Scientist: The target is an archaeal MoaD/ThiS family protein: MIRVTILNPERKVFEIENVKTIFDIMRVLGLNPDAYIAFIDGKPVPEDKKIEDNINVDLMQVFSGG

The starting nanobody is: QVQLAESGGGLVQAGGSLRLSCAASGRTDGLFAEGWFRQAPGKERDFVAGIKIFSGRTYYADSVKGRFTITRDNYKNTLYLQMDSLKPEDTAVYYCKGDYWDDSRGETNEVWGQGTLVTVSS

In silico complex, binder last:
Amino acid sequence: MIRVTILNPERKVFEIENVKTIFDIMRVLGLNPDAYIAFIDGKPVPEDKKIEDNINVDLMQVFSGG
Amino acid sequence: QVQLAESGGGLVQAGGSLRLSCAASGRTDGLFAEGWFRQAPGKERDFVAGIKIFSGRTYYADSVKGRFTITRDNYKNTLYLQMDSLKPEDTAVYYCKGDYWDDSRGETNEVWGQGTLVTVSS
């Protein structure tokens, strides 16, 4: 089980299962992976990073217009 | 902390090309994403193109796909926007934006350049 926090524009928390990479998380949540940066333990990670179970992932929306 | 300075704006004829630069200085090791935004007179600031510094992946607004190219020189900490096949509707002030980890706040933050004007005449 992976806890996912979308940081912006509104903070939202999800718990998801059966995902292998950051791309999988974004697919399950219906997010465009090009528009987000993923963080694990406060550090940015690439979208193809394989993830372990029982971790927290933060997603920050980038490249949004003003 | 981090400072951004844009350059390369000017007047160009429709169909022409222009290259914008954005030099990052200061504590640049926390930067993880950079992008170009533009604001035309009387309009909101719109996203143009972005790059994820860690992975190198790029993202473009639909209106500029195939005409604009974003690149980054990681040794010089300089972001570029190559603009080809320019149209009058590309006329705007272009801003460089950086997203970074702010050690003093323990959180992410953003920084903007002061902007560079691009005018495309018909």
């Amino acid at each position: 089980m992976i806890r996912v926090t979308i940081l912006n524009p509104e903070r939202k928390v999800f718990e998801i299962e059966n995902v292998k990479t950051i791309f999988d998380i974004m697919r399950v949540l219906g997010l465009n992976p090009d528009a987000y940066i993923a963080f694990i333990d406060g550090k940015p990670v690439p979208e193809d990073k394989k993830i372990e179970d029982n971790i927290n992932v933060d997603l920050m929306q980038v490249f949004s217009g003003g | 902390q981090v400072q951004l300075a844009e350059s390369g704006g000017g007047l160009v004829q429709a169909g022409g090309s222009l290259r914008l630069s954005c030099a990052a200085s200061g504590r640049t090791d926390g930067l993880f994403a950079e992008g170009w935004f533009r604001q035309a007179p009387g309009k909101e600031r719109d996203f143009v193109a972005g790059i994820k510094i860690f992975s190198g992946r790029t993202y473009y607004a639909d209106s500029v796909k195939g005409r604009f190219t974003i690149t980054r020189d990681n040794y010089k900490n300089t972001l570029y926007l190559q603009m080809d096949s320019l149209k009058p509707e590309d006329t705007a002030v272009y801003y460089c934006k950086g997203d970074y980890w702010d050690d003093s706040r323990g959180e992410t933050n953003e920084v903007w350049g002061q902007g560079t004007l691009v005018t495309v005449s018909s």

With each chain numbered sequentially, not by antibody convention, where do they meet?

Colleague: Binder F32 and T108 cover a hydrophobic patch around target F39 and M60. Binder A33, F37, F47 and Y59 surround F63 in the target's tail, while CDR2 reaches the target's acidic D34 and E47. These structures and all binding effects are computed, with no experimental test.

Scientist: Binder K52 forms a salt bridge with target E47 and hydrogen-bonds to the P33 and Y36 backbone. F54 touches target V45 and P46; E110 has no steady partner. What about K52L, F54E and E110A?

Colleague: The predicted effect is negative, so the starting design remains the baseline. No reliable pose emerges, but leucine cannot make lysine's polar bonds, a plausible cost.

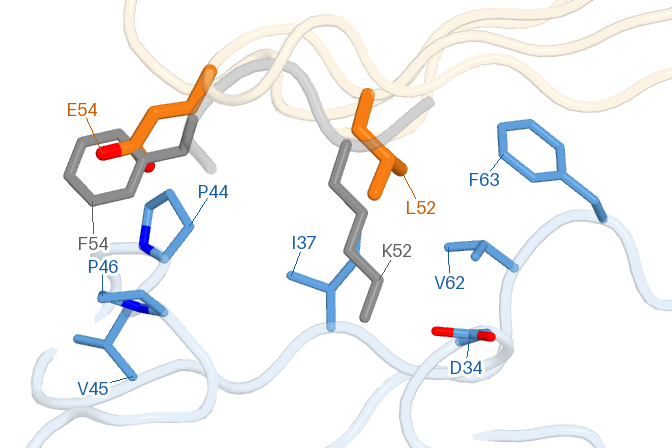
K52L and F54E near target D34, I37, P44 and F63, with old side chains gray, new ones orange and target residues blue. Dashes in these pictures mark polar contacts in a single prediction; some don't hold up in repeat predictions, and the text doesn't count them.

Scientist: S55 only grazes target E47. What does S55A do?

Colleague: It is predicted to be neutral and is not kept. The hydroxyl seems dispensable here, though alanine's placement is uncertain.

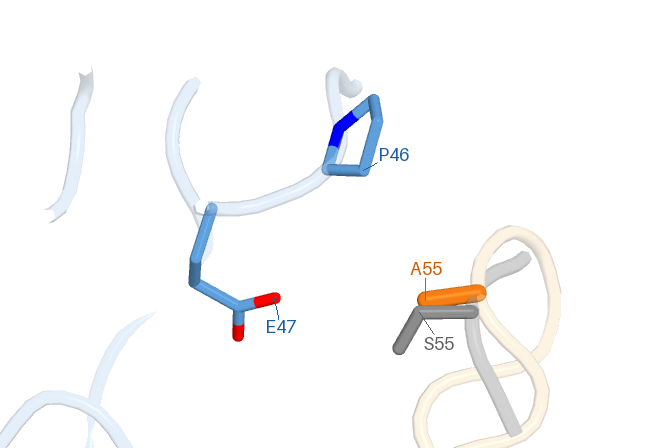
S55A beside target P46 and E47.

Scientist: A33 touches target F63, while K52 and R57 pair with target E47 and D34. How about A33V, K52Y and R57Y?

Colleague: That variant comes out behind in the prediction. Its geometry is unclear, but removing positive charges opposite an acidic surface may hurt.

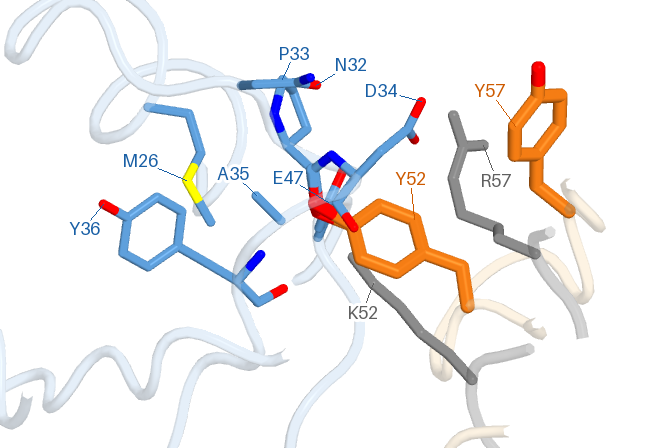
K52Y and R57Y near target P33, D34, Y36 and E47.

Scientist: And E34M, Y59K and T108I? Binder E34 grazes target F63, Y59 touches target D34 and F63, and T108 meets target F39 and M60.

Colleague: The combination is computed to be favorable and becomes the baseline. M34 stays peripheral, K59 adds target A35, and I108 keeps threonine's partners. Binder S55 now hydrogen-bonds to target E47. Positive charge near D34 or a greasier residue on the hydrophobic patch could help; neither is isolated.

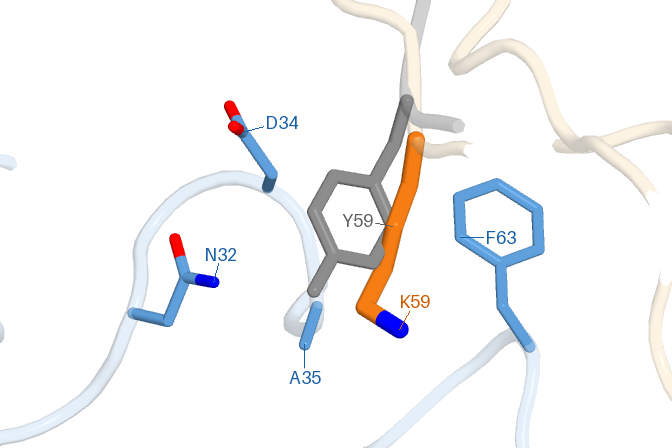
Y59K among target N32, D34, A35 and F63.

Scientist: K52 still holds target E47 and nearby backbone, F54 now rests on target P44, and I108 on F39 and M60. What about K52R, F54G and I108W?

Colleague: They are predicted to be strongly deleterious, with no dependable pose. Arginine preserves the charge, so lysine's shape may matter, but glycine's missing side chain or tryptophan's bulk could equally be responsible.

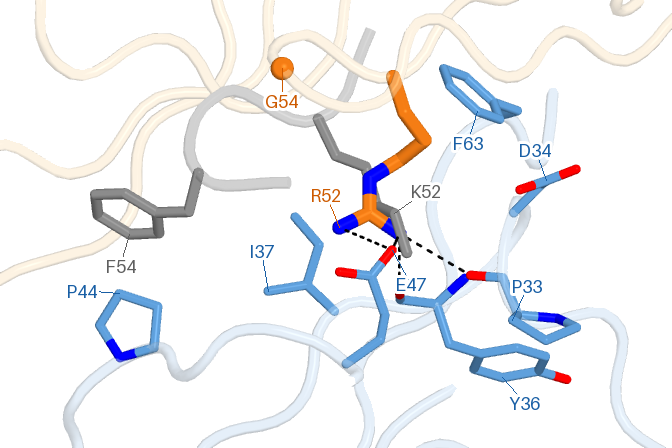
K52R and F54G near target Y36, I37, P44 and E47.

Scientist: What of I51L, K52G and I108L, which change two of those positions plus I51, at the fringe of target F63?

Colleague: The predicted effect is strongly negative. The new contacts are uncertain, but deleting lysine's side chain seems a likelier cause than either conservative substitution.

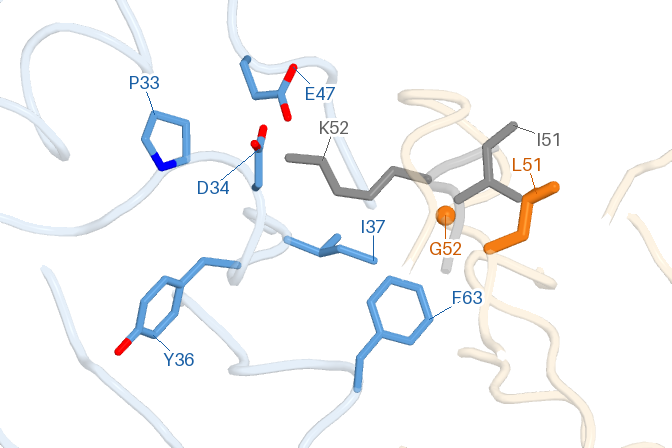
K52G and I51L near target P33, Y36, E47 and F63.

Scientist: F32 covers target I37, F39, P44 and M60, sharing that patch with I108, and T58 skims target D34. How do F32L, T58I and I108F fare?

Colleague: They come out level in the prediction, so the baseline stands. L32 retains only target F39 and M60, F108 adds target L7, and I58 stays marginal. The gain at 108 might offset the loss at 32.

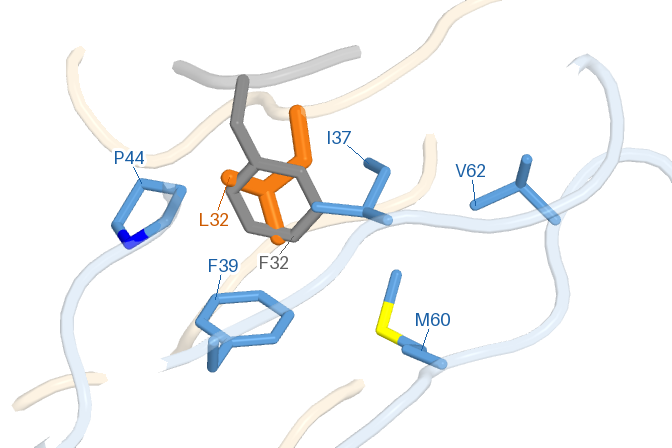
F32L against target I37, F39, P44 and M60.

Scientist: R57 touches target F23 and pairs with D34, while K59 meets target D34, A35 and F63. What about R57M and K59Q?

Colleague: The pair is computed to be unfavorable. Without a trustworthy pose, I can only infer that losing both charges reduces attraction to target D34.

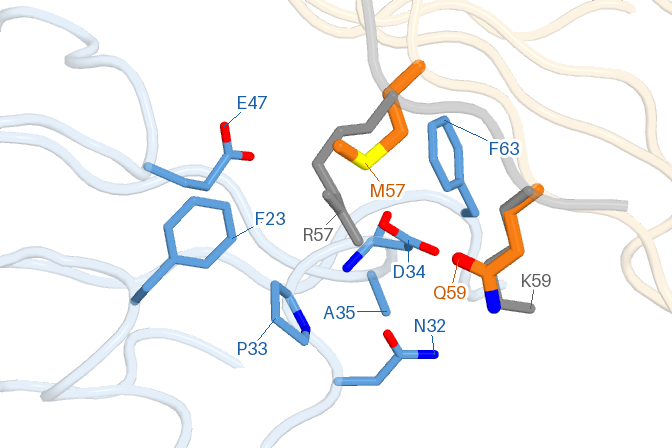
R57M and K59Q near target F23, D34, A35 and F63.

Scientist: Does T58Y matter, given threonine's faint contact with target D34?

Colleague: It is predicted to be tolerated, but is not adopted. Tyrosine hardly reaches D34 either, suggesting this side chain contributes little.

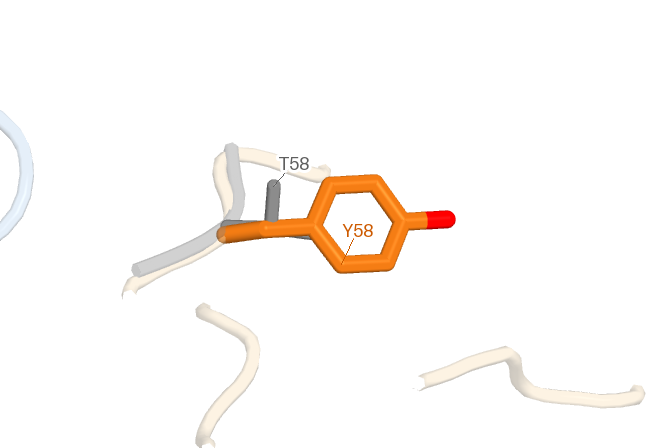
T58Y, with no target residue close enough to draw.

Scientist: And S55N, where serine hydrogen-bonds to target E47?

Colleague: The predicted effect is neutral, and serine stays. Asparagine preserves the bond, and binder F54 gains target I37, V45 and P46, so extra contacts need not bring a benefit.

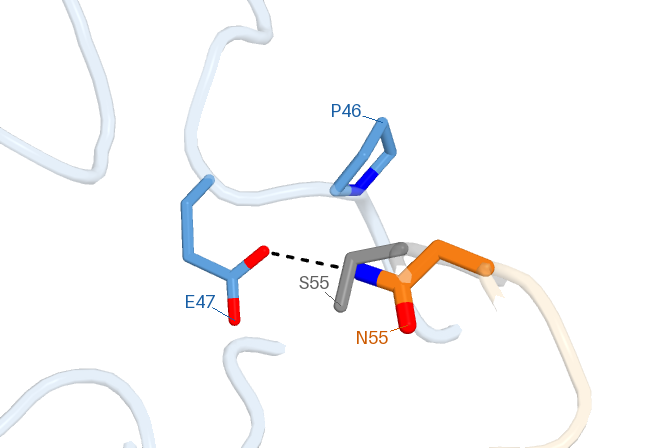
S55N beside target P46 and E47.

Scientist: F32 lies on the hydrophobic patch, and G50 just brushes target F63. What do F32L and G50I do?

Colleague: This variant is predicted to be damaging, and its pose is unresolved. Since F32L is tolerated in another combination, I suspect isoleucine crowds target F63.

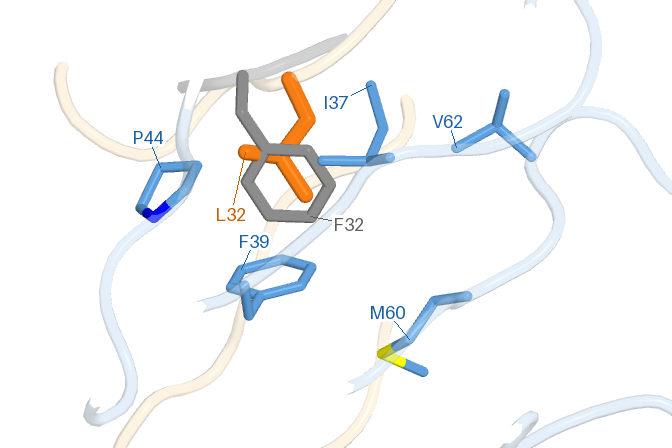
F32L near target I37, F39, P44, M60 and V62.

Scientist: What about G50L beside target F63, with I108K where isoleucine contacts target F39 and M60?

Colleague: It falls behind the baseline in the prediction, without a settled pose. Leucine may crowd F63, and lysine's charge probably suits the hydrophobic patch poorly.

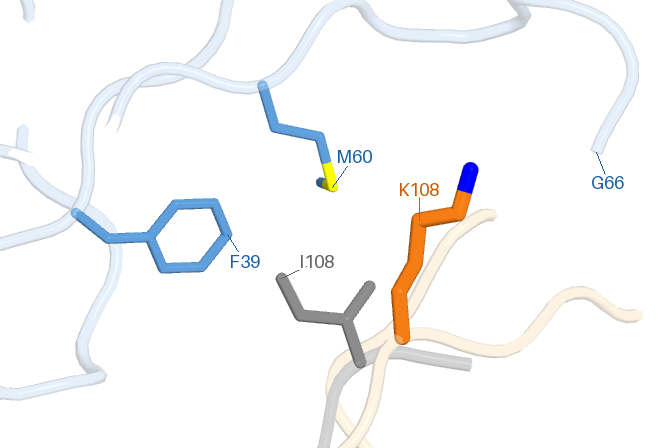
I108K near target F39, M60 and G66.

Scientist: F54 leans on target P44. How does F54L fare alone?

Colleague: It is predicted to be beneficial and joins the baseline. L54 touches target P44 and V45, although the binder's framework loses contacts with target G65 and G66. A smaller hydrophobic side chain may fit the P44 loop more comfortably.

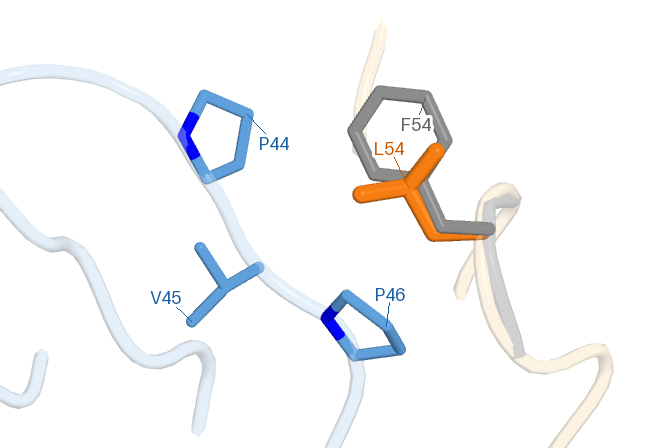
F54L beside target P44, V45 and P46.

Scientist: And I51V, where isoleucine scarcely meets target F63?

Colleague: The prediction is essentially unchanged, so I51 remains. Valine is just as peripheral, which probably explains it.

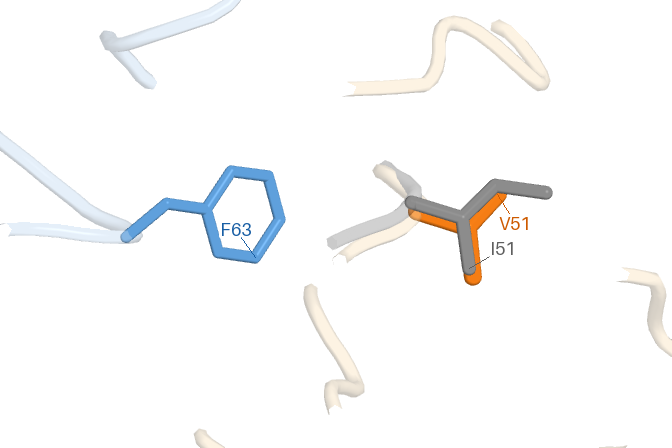
I51V near target F63.

Scientist: F32 spans target I37, F39, P44 and M60, and R57 engages target F23 and D34. What about F32Y with R57K?

Colleague: The predicted effect is strongly positive, and both enter the baseline. Y32 sits on target F39 and M60, while K57 forms its salt bridge with target E47 instead. Binder A33 gains target V62, and F37 gains target F63 and S64, though S55 loses its hydrogen bond. The new charge pairing and closer hold on the tail may explain it, but neither substitution can take sole credit.

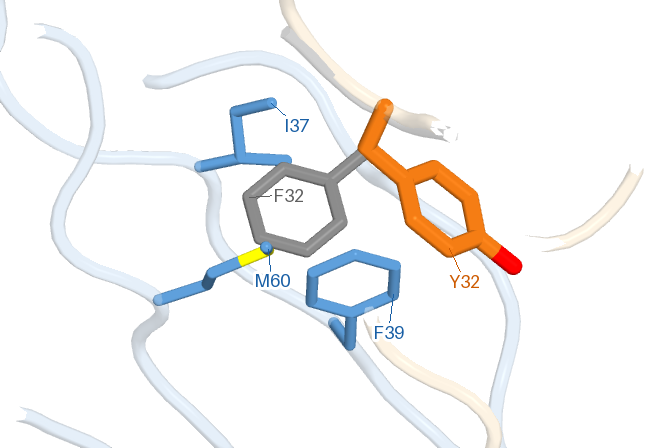
F32Y near target I37, F39 and M60, with the old binder laid onto the new pose.

Scientist: Now L54 touches target P44, K59 target F63, and I108 target L7 and N8. What do L54V, K59Y and I108L give?

Colleague: Together they are predicted to be advantageous and are carried forward. V54 keeps target P44, Y59 regains target D34, and L108 adds target M60. Binder K52 also bonds to D34's backbone. Better packing is a plausible reason, and position 59 apparently needs no charge here.

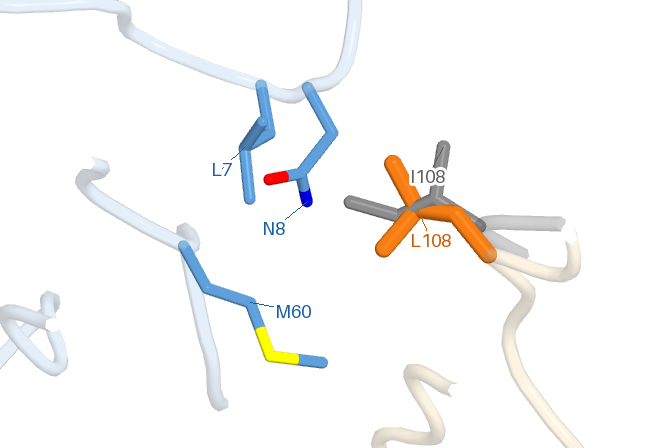
I108L among target L7, N8 and M60.

Scientist: Y32 contacts target F39, P44 and M60, while G50 and Y100 graze target F63 and M60, respectively. How about Y32F, G50H and Y100S?

Colleague: That is computed to be highly unfavorable, with no reliable structure. Histidine may crowd target F63, consistent with the other position 50 variants, though losing either tyrosine could contribute.

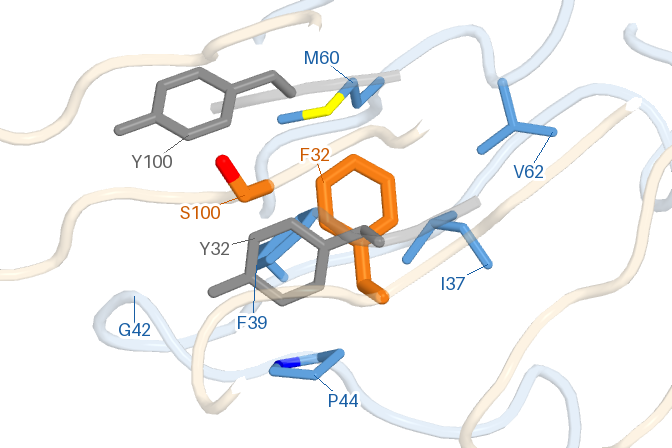
Y32F and Y100S near target I37, F39, P44 and M60.

Scientist: Which design is best overall?

Colleague: The baseline carrying F32Y, E34M, F54V, R57K and T108L comes out far ahead of the start in the prediction, with a confidently modeled interface: QVQLAESGGGLVQAGGSLRLSCAASGRTDGLYAMGWFRQAPGKERDFVAGIKIVSGKTYYADSVKGRFTITRDNYKNTLYLQMDSLKPEDTAVYYCKGDYWDDSRGELNEVWGQGTLVTVSS

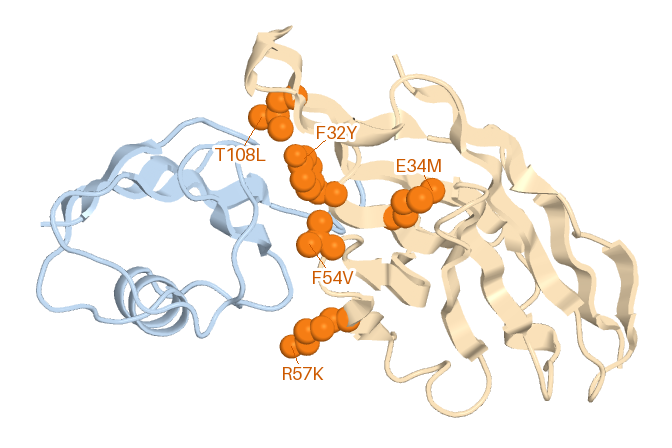
The final complex, with the target pale blue, the binder pale orange and side chains that differ from the start as orange spheres.

Scientist: So what does this target want from a binder?

Colleague: The predictions favor aromatic and aliphatic cover over target L7, F39 and M60, supplied by binder Y32, W101 and L108, and a modest hydrophobic residue at 54 against target P44. They favor enclosing target F63 with binder A33, F37, F47 and Y59, while binder K97 and D99 hydrogen-bond to the tail's backbone. On the acidic side, they favor K52, linking target E47 with the backbone of P33, D34 and Y36, and a positive residue at 57. Binder positions 51, 55 and 58 tolerate the single substitutions tried.

The predictions argue against replacing K52, enlarging G50, stripping positive charge from CDR2 or putting charge at 108, although each warning rests on variants with several substitutions.